The surface that this nanobody covers on the twitching motility protein PilT is mostly helical, with aromatic and aliphatic side chains set among charged and polar ones. All structures and outcomes described here come from computation, and none has been measured in an experiment.

The target sequence is: MSSNNKFVLDANVFIEAYNRYYSFDIAPSFWNALFEHAKSGNIISIDRVKQEINNFHKDDELSKWINNNFAQWFEPTDKEEVIDTYRKIITWAVNQNQYLDIAKNDFASVADSWLVAFAKTYNFIVVTHEQFNADIKKRIPIPNVCRAFNVQYVNTFEMLRRLNIKLG

The starting nanobody is: QVQLVESGGGLVQAGGSLRLSCAASGFTDGTLIMNWFRRAPGKEREFVAAIVAFVDKAFYTDSVQGRFTISRDHAKNTVSLQMNSLRPEDTAVYYCAALVIRPDGNYYYWGQGTRVTVSA

Computed backbone of the complex, before any changes:
Amino acid sequence: MSSNNKFVLDANVFIEAYNRYYSFDIAPSFWNALFEHAKSGNIISIDRVKQEINNFHKDDELSKWINNNFAQWFEPTDKEEVIDTYRKIITWAVNQNQYLDIAKNDFASVADSWLVAFAKTYNFIVVTHEQFNADIKKRIPIPNVCRAFNVQYVNTFEMLRRLNIKLG
Amino acid sequence: QVQLVESGGGLVQAGGSLRLSCAASGFTDGTLIMNWFRRAPGKEREFVAAIVAFVDKAFYTDSVQGRFTISRDHAKNTVSLQMNSLRPEDTAVYYCAALVIRPDGNYYYWGQGTRVTVSA
Repeated sequence: MSSNNKFVLDANVFIEAYNRYYSFDIAPSFWNALFEHAKSGNIISIDRVKQEINNFHKDDELSKWINNNFAQWFEPTDKEEVIDTYRKIITWAVNQNQYLDIAKNDFASVADSWLVAFAKTYNFIVVTHEQFNADIKKRIPIPNVCRAFNVQYVNTFEMLRRLNIKLG
Repeated sequence: QVQLVESGGGLVQAGGSLRLSCAASGFTDGTLIMNWFRRAPGKEREFVAAIVAFVDKAFYTDSVQGRFTISRDHAKNTVSLQMNSLRPEDTAVYYCAALVIRPDGNYYYWGQGTRVTVSA
């Protein structure tokens, strides 16, 4: 458990950091830590997360940093092993009685399933602010998928603690 | 290039049946889900039915469960929607859609739509 220091970040880790927790002008050390730990191989994200961020953030400071400073650490997901795992995740999702059928269809269209597929394939810890929810019907949360596929997940604060990152 | 062409729409009395068809061309590997959506007058587009391409698993919105059946013909590369026990609230433009895996993301490709009118 504690020996695995490879983290893959969902889109909201970047977006909520930018908008709420660690804006560039208040906490530049957060973004520097992401950059340094990506160089070390501990932090990455995936190409489909980059696409989601770019769809909603145009020419702002986040999009510039994503595309200019972090671009090389959005790993490709068009690998056979990732696609095979992704298909298993989609098959699992459509067979679940918990979720509305529209939620299953929506799940197939977002980066979330690819994030978990990547993490399962390469043994990464998923970083997300989403919560496990045994009762939700209208969407499929990342932690629910992670538990079904035996993938670890943490929030940003737990990631920082595991990497011994001190913001100052 | 991906093209989707719907057919089979029309006017039908309540309790009747229609079969919609969607011819898909330009697809290679990567098709994940074939869908039917619909848009009723004055309303937002809503999900109706889907079939997962690699396992042929179908699923439906609650209001059509047991009445509508989505199916694929792999040889002809077509997707059909058999609509039975039609109700006036099923009146809508029905769209075929494909969710396709591409190297840089998943993308929807849409047909032009076919109109279904269910009269009382």

Residues are numbered sequentially along each chain, without an antibody numbering scheme. Every change is made in the binder, whose variable loops are CDR1, CDR2 and CDR3. Each mutant is compared with the baseline, the best design up to that point.

F54Y, in CDR2, is predicted to destabilize the complex. The binder's Phe54 lies against target Arg87 and Ile90, whereas the tyrosine mutant cannot be placed reliably. Tyrosine adds only a hydroxyl, which may be costly to bury there, and Phe54 stays.

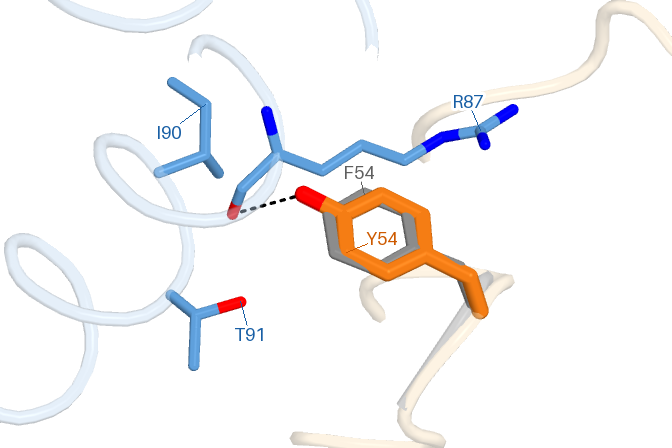
F54Y is shown with the old side chain in gray, the new one in orange, and target Arg87, Ile90 and Thr91 in blue. In every panel, a dashed line is a polar contact in that particular model; some don't hold up in repeat predictions, and the text doesn't count them.

F59H, also in CDR2, is predicted to destabilize the complex greatly. Phe59 spans target Val94, Asp101 and Asn105, and with histidine the binding arrangement becomes uncertain. A smaller, more polar ring probably covers this patch less well, so the change is dropped.

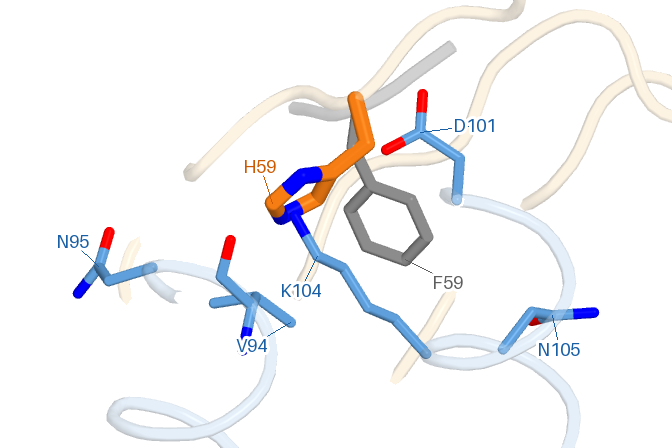
F59H is shown with target Val94, Asp101, Lys104 and Asn105.

With V55I, the prediction is a large stabilization of the complex. Val55 in CDR2 only grazes target Thr91, while isoleucine, one carbon larger, packs against it and plausibly fills a gap. The binder's Asn35 also gains a hydrogen bond to target Asn105, so some of the benefit may be indirect. This mutant becomes the baseline.

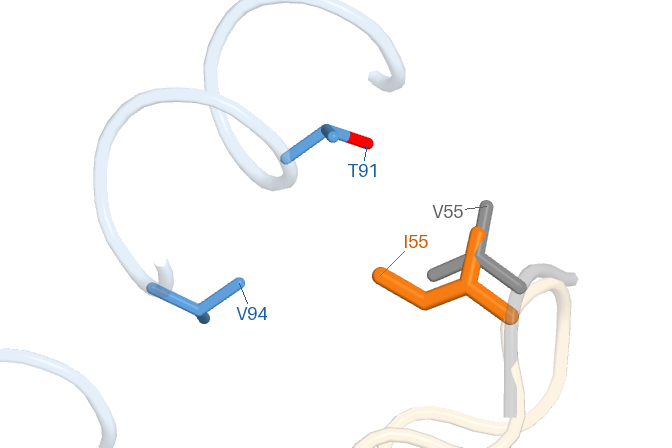
V55I is shown beside target Thr91 and Val94.

F54P is expected to destabilize the complex severely. No dependable model of the bound mutant emerges, but proline lacks the aromatic ring that meets target Arg87 and Ile90, and it may also distort the CDR2 backbone. The baseline keeps phenylalanine.

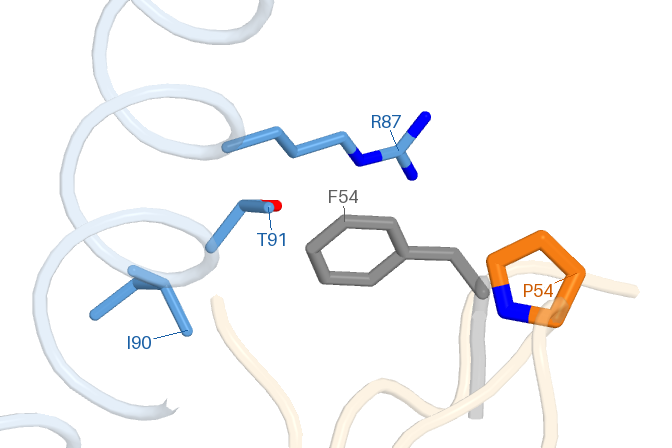
F54P is laid onto the baseline's pose, near target Arg87, Ile90 and Thr91.

P103A, in CDR3, leaves predicted stability about the same. Proline and alanine both make only glancing contact with target Asp47, Arg48 and Asp78, which suggests that there is little here to lose. Pro103 is retained.

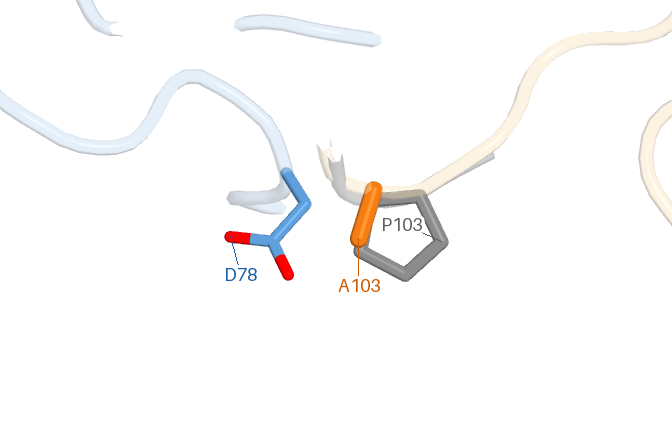
P103A is shown next to target Asp78.

N106M is predicted to destabilize the complex. Asn106 in CDR3 hydrogen-bonds to target Arg48, Tyr86 and the backbone of Ala108, and methionine trades these bonds for packing against target Trp114. The binder also loses the contact of its Phe47 with target Asp101 and the hydrogen bond from its Tyr107 to target Gln51. Nonpolar contact seems a poor substitute for the polar network, and the change is set aside.

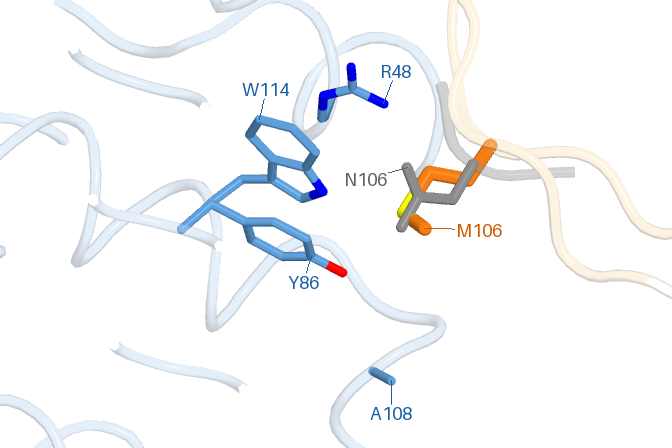
N106M is shown among target Arg48, Tyr86, Ala108 and Trp114.

For N106W, a large destabilization is predicted. The mutant has no trustworthy placement on PilT, so its contacts are unknown. Tryptophan is probably too bulky for the space where asparagine bonds to target Arg48, Tyr86 and Ala108, and Asn106 stays.

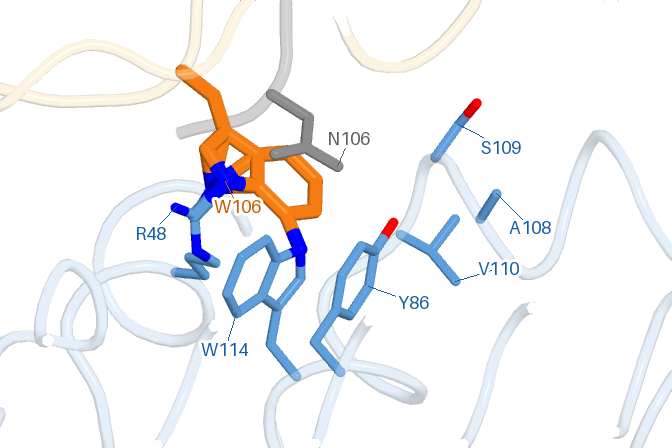
N106W is shown with target residues including Arg48, Tyr86, Ala108 and Trp114.

I33L, in CDR1, is predicted to stabilize the complex. Ile33 merely brushes target Asn105 and Ala108, whereas leucine settles against Ala108. The binder's Leu32 also gains packing with target Ile90 and Ala108, and its Val52 regains contact with target Val94. Leucine and isoleucine are isomers, so the likely advantage is shape, with the branch one carbon farther from the backbone. I33L joins V55I in the baseline.

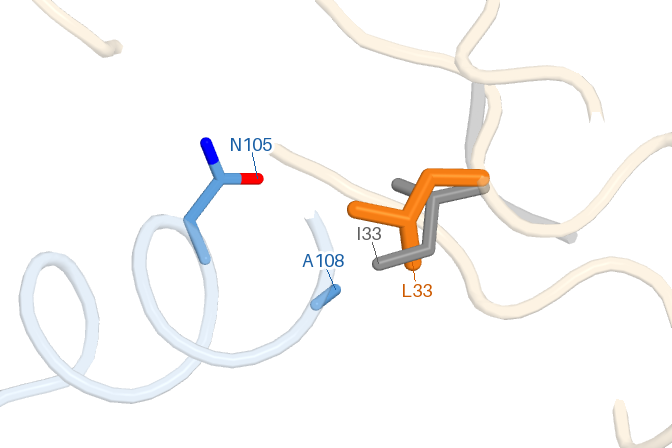
I33L is shown beside target Asn105 and Ala108.

L33H is computed to destabilize the complex strongly. Leucine rests on target Ala108, while the histidine mutant finds no well-defined binding mode. A polar ring is presumably a poor partner for the alanine methyl group, and Leu33 is kept.

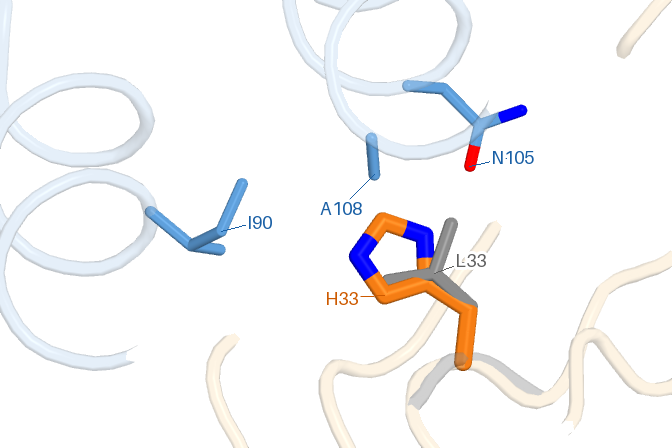
L33H is shown with target Ile90, Asn105 and Ala108.

G105A, in CDR3, is predicted to stabilize the complex. The backbone hydrogen bond from Gly105 to target Gln51 disappears, and alanine only skims target Arg48. The binder's Asp104 exchanges its own backbone bond to Gln51 for packing against target Asp47, and its Leu99 loses contact with target Ser109. These contacts do not explain the gain, though alanine may usefully restrict a flexible loop. G105A is carried forward.

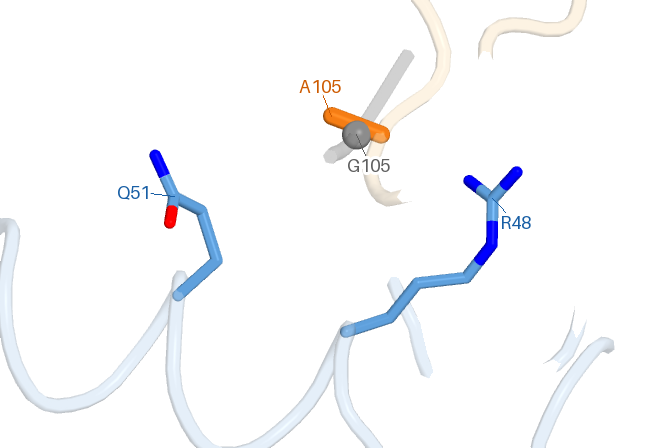
G105A is shown near target Arg48 and Gln51.

D104W makes no appreciable difference to predicted stability. Tryptophan keeps the contact that Asp104 has with target Asp47 and adds one with target Gln51, while the binder's Pro103 loses the packing it now has against target Asp78. Gain and loss may cancel, and the baseline stands.

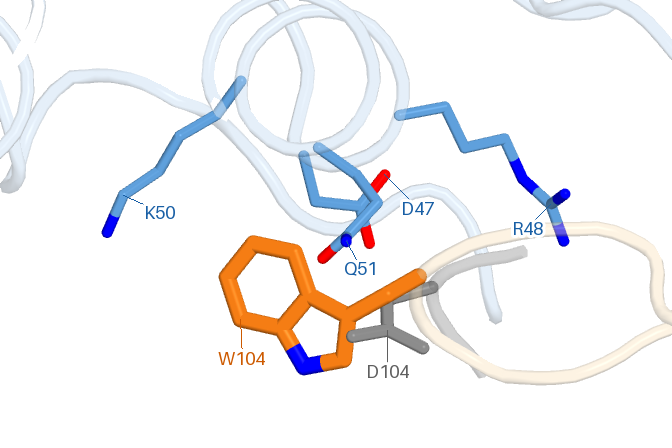
D104W is shown with target Asp47, Arg48, Lys50 and Gln51.

N106P is predicted to destabilize the complex greatly. In this baseline Asn106 hydrogen-bonds to target Trp114 as well as Arg48, Tyr86 and the Ala108 backbone, whereas proline makes no lasting contact. The binder's Leu99 regains target Ser109, but its Leu32, Val52 and Arg102 lose their respective contacts with target Ile90, Val94 and Arg48. The disturbance seems to spread beyond CDR3, and the change is dropped.

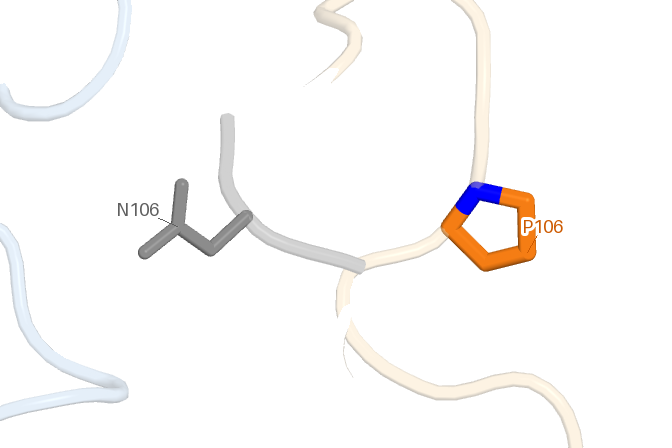
N106P is shown with the old binder laid onto the new pose and no target residue close enough to draw.

K57H, in CDR2, is predicted to be roughly neutral. Both side chains lie against target Val94, and histidine adds a hydrogen bond to that residue's backbone. Such a bond may gain little if it simply replaces one to water. Lys57 remains.

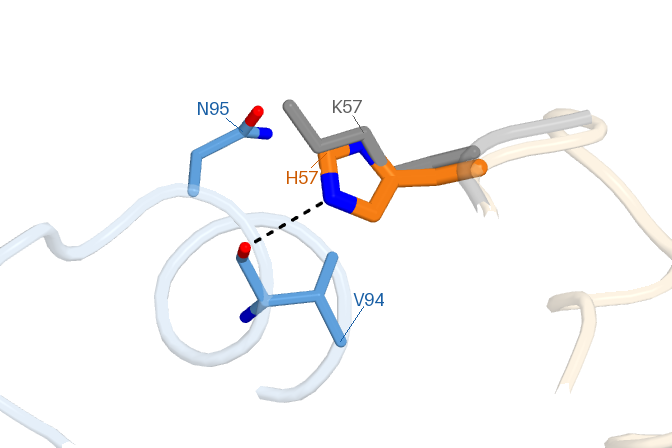
K57H is shown beside target Val94 and Asn95.

With N106Y, the complex is expected to be strongly destabilized. Tyrosine packs against target Arg48, Ser109, Val110 and Trp114 and hydrogen-bonds to the target backbone at Val110 and Ala111, while the binder's Leu99 regains Ser109. Asparagine's hydrogen bonds are all gone, however, and the new contacts apparently cannot make up for them. Asn106 is retained.

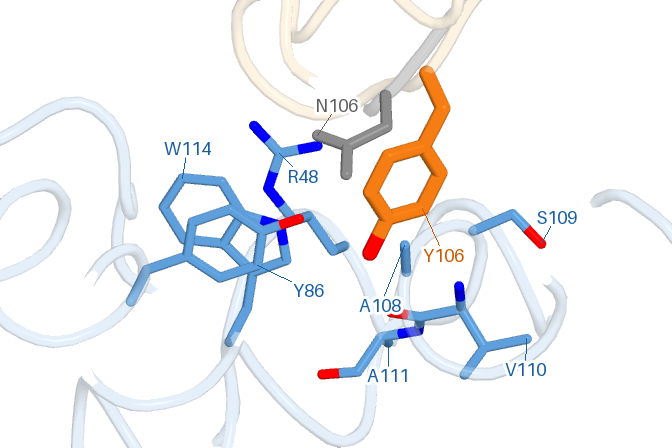
N106Y is shown among target Arg48, Tyr86, Ala108, Ser109, Val110, Ala111 and Trp114.

A105L is predicted to destabilize the complex. Where alanine hardly reaches target Arg48, leucine presses against target Asp47, Arg48 and Gln51. The binder's Leu99 and Ile101 gain packing with target Ser109 and Ile83, respectively, and its Arg102 swaps a backbone hydrogen bond to target Arg48 for a bond to the backbone of target Asp78. Farther away, the binder's Asp29 loses its backbone bond to target Arg87, and its Val52 leaves target Val94. The larger side chain may shift how the nanobody sits, and Ala105 stays.

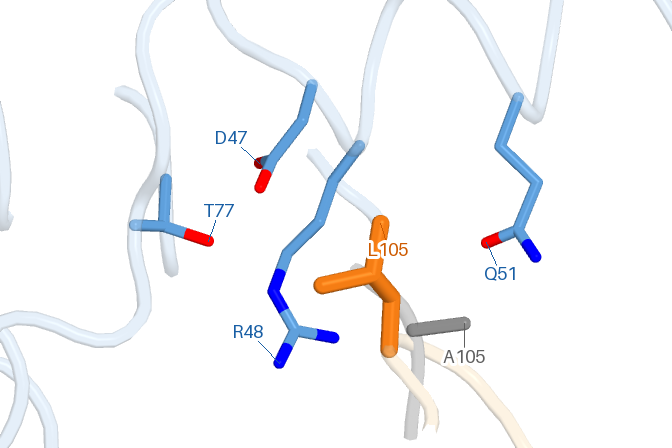
A105L is shown with target Asp47, Arg48, Gln51 and Thr77.

After D104G, predicted stability is essentially unchanged. Aspartate's packing against target Asp47 gives way to faint contact with target Asp47, Arg48 and Gln51, and the binder's Pro103 comes off target Asp78. The side chain appears to contribute little, but removing it brings no clear benefit, so it is kept.

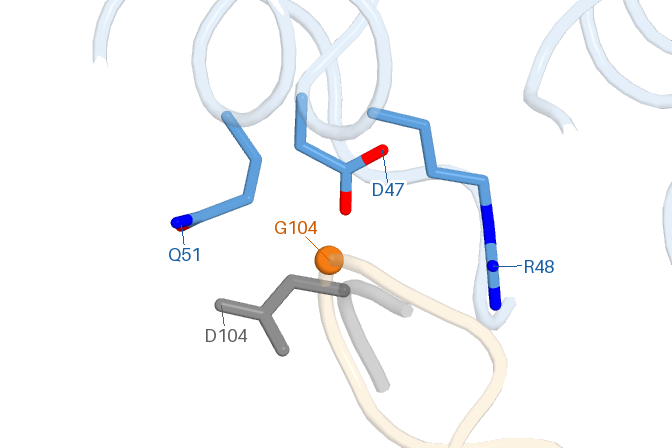
D104G is shown near target Asp47, Arg48 and Gln51.

P103R is predicted neither to stabilize nor to destabilize the complex appreciably. Arginine keeps proline's packing against target Asp78 and adds a salt bridge to it, while the binder's Asp29 loses its backbone bond to target Arg87. That loss, or the cost of ordering a long charged side chain, may offset the new pairing. The baseline is unchanged.

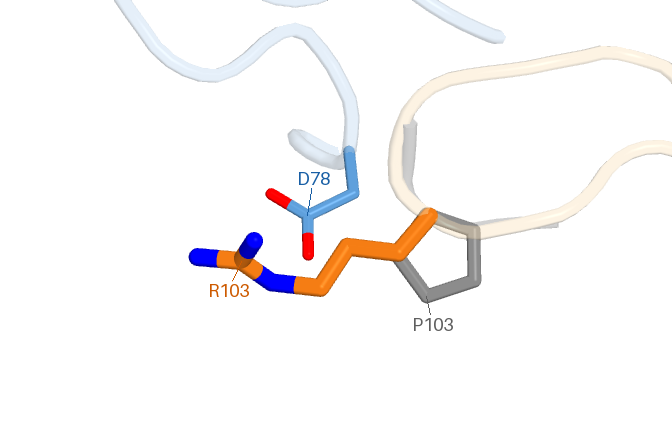
P103R is shown next to target Asp78.

The best design overall is V55I+I33L+G105A, which has a confidently modelled interface and is predicted to form a far more stable complex than the starting nanobody. Its sequence is: QVQLVESGGGLVQAGGSLRLSCAASGFTDGTLLMNWFRRAPGKEREFVAAIVAFIDKAFYTDSVQGRFTISRDHAKNTVSLQMNSLRPEDTAVYYCAALVIRPDANYYYWGQGTRVTVSA

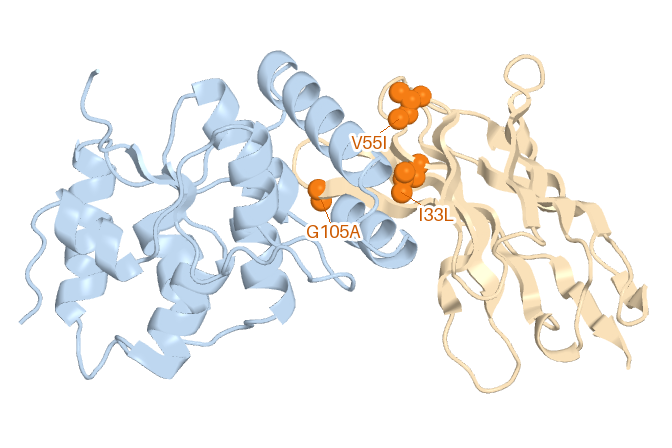
The whole final complex is shown with PilT in pale blue, the binder in pale orange, and the side chains changed by V55I+I33L+G105A as orange spheres.

Against this face of PilT, the predictions favor well-fitted nonpolar side chains in CDR1 and CDR2: leucine at binder position 33 against target Ala108, isoleucine at 55 against target Thr91, phenylalanine at 54 against target Arg87 and Ile90, and phenylalanine at 59 across target Val94, Asp101, Lys104 and Asn105. In CDR3 they favor asparagine at 106, whose compact amide suits the hydrogen-bonding site formed by target Arg48, Tyr86, Trp114 and Ala108, and alanine over glycine or leucine at 105. Other modelled contacts, such as the binder's Leu32 and Ile101 against target Tyr86, are untested by any change.

Binder positions 57, 103 and 104 tolerate the replacements tried, but an added hydrogen bond, salt bridge or large ring there brings no clear predicted gain. The predictions argue against histidine at 33 or 59, tyrosine or proline at 54, and any exchange of Asn106's hydrogen bonds for bulk or rigidity, even when the replacement touches more of the target.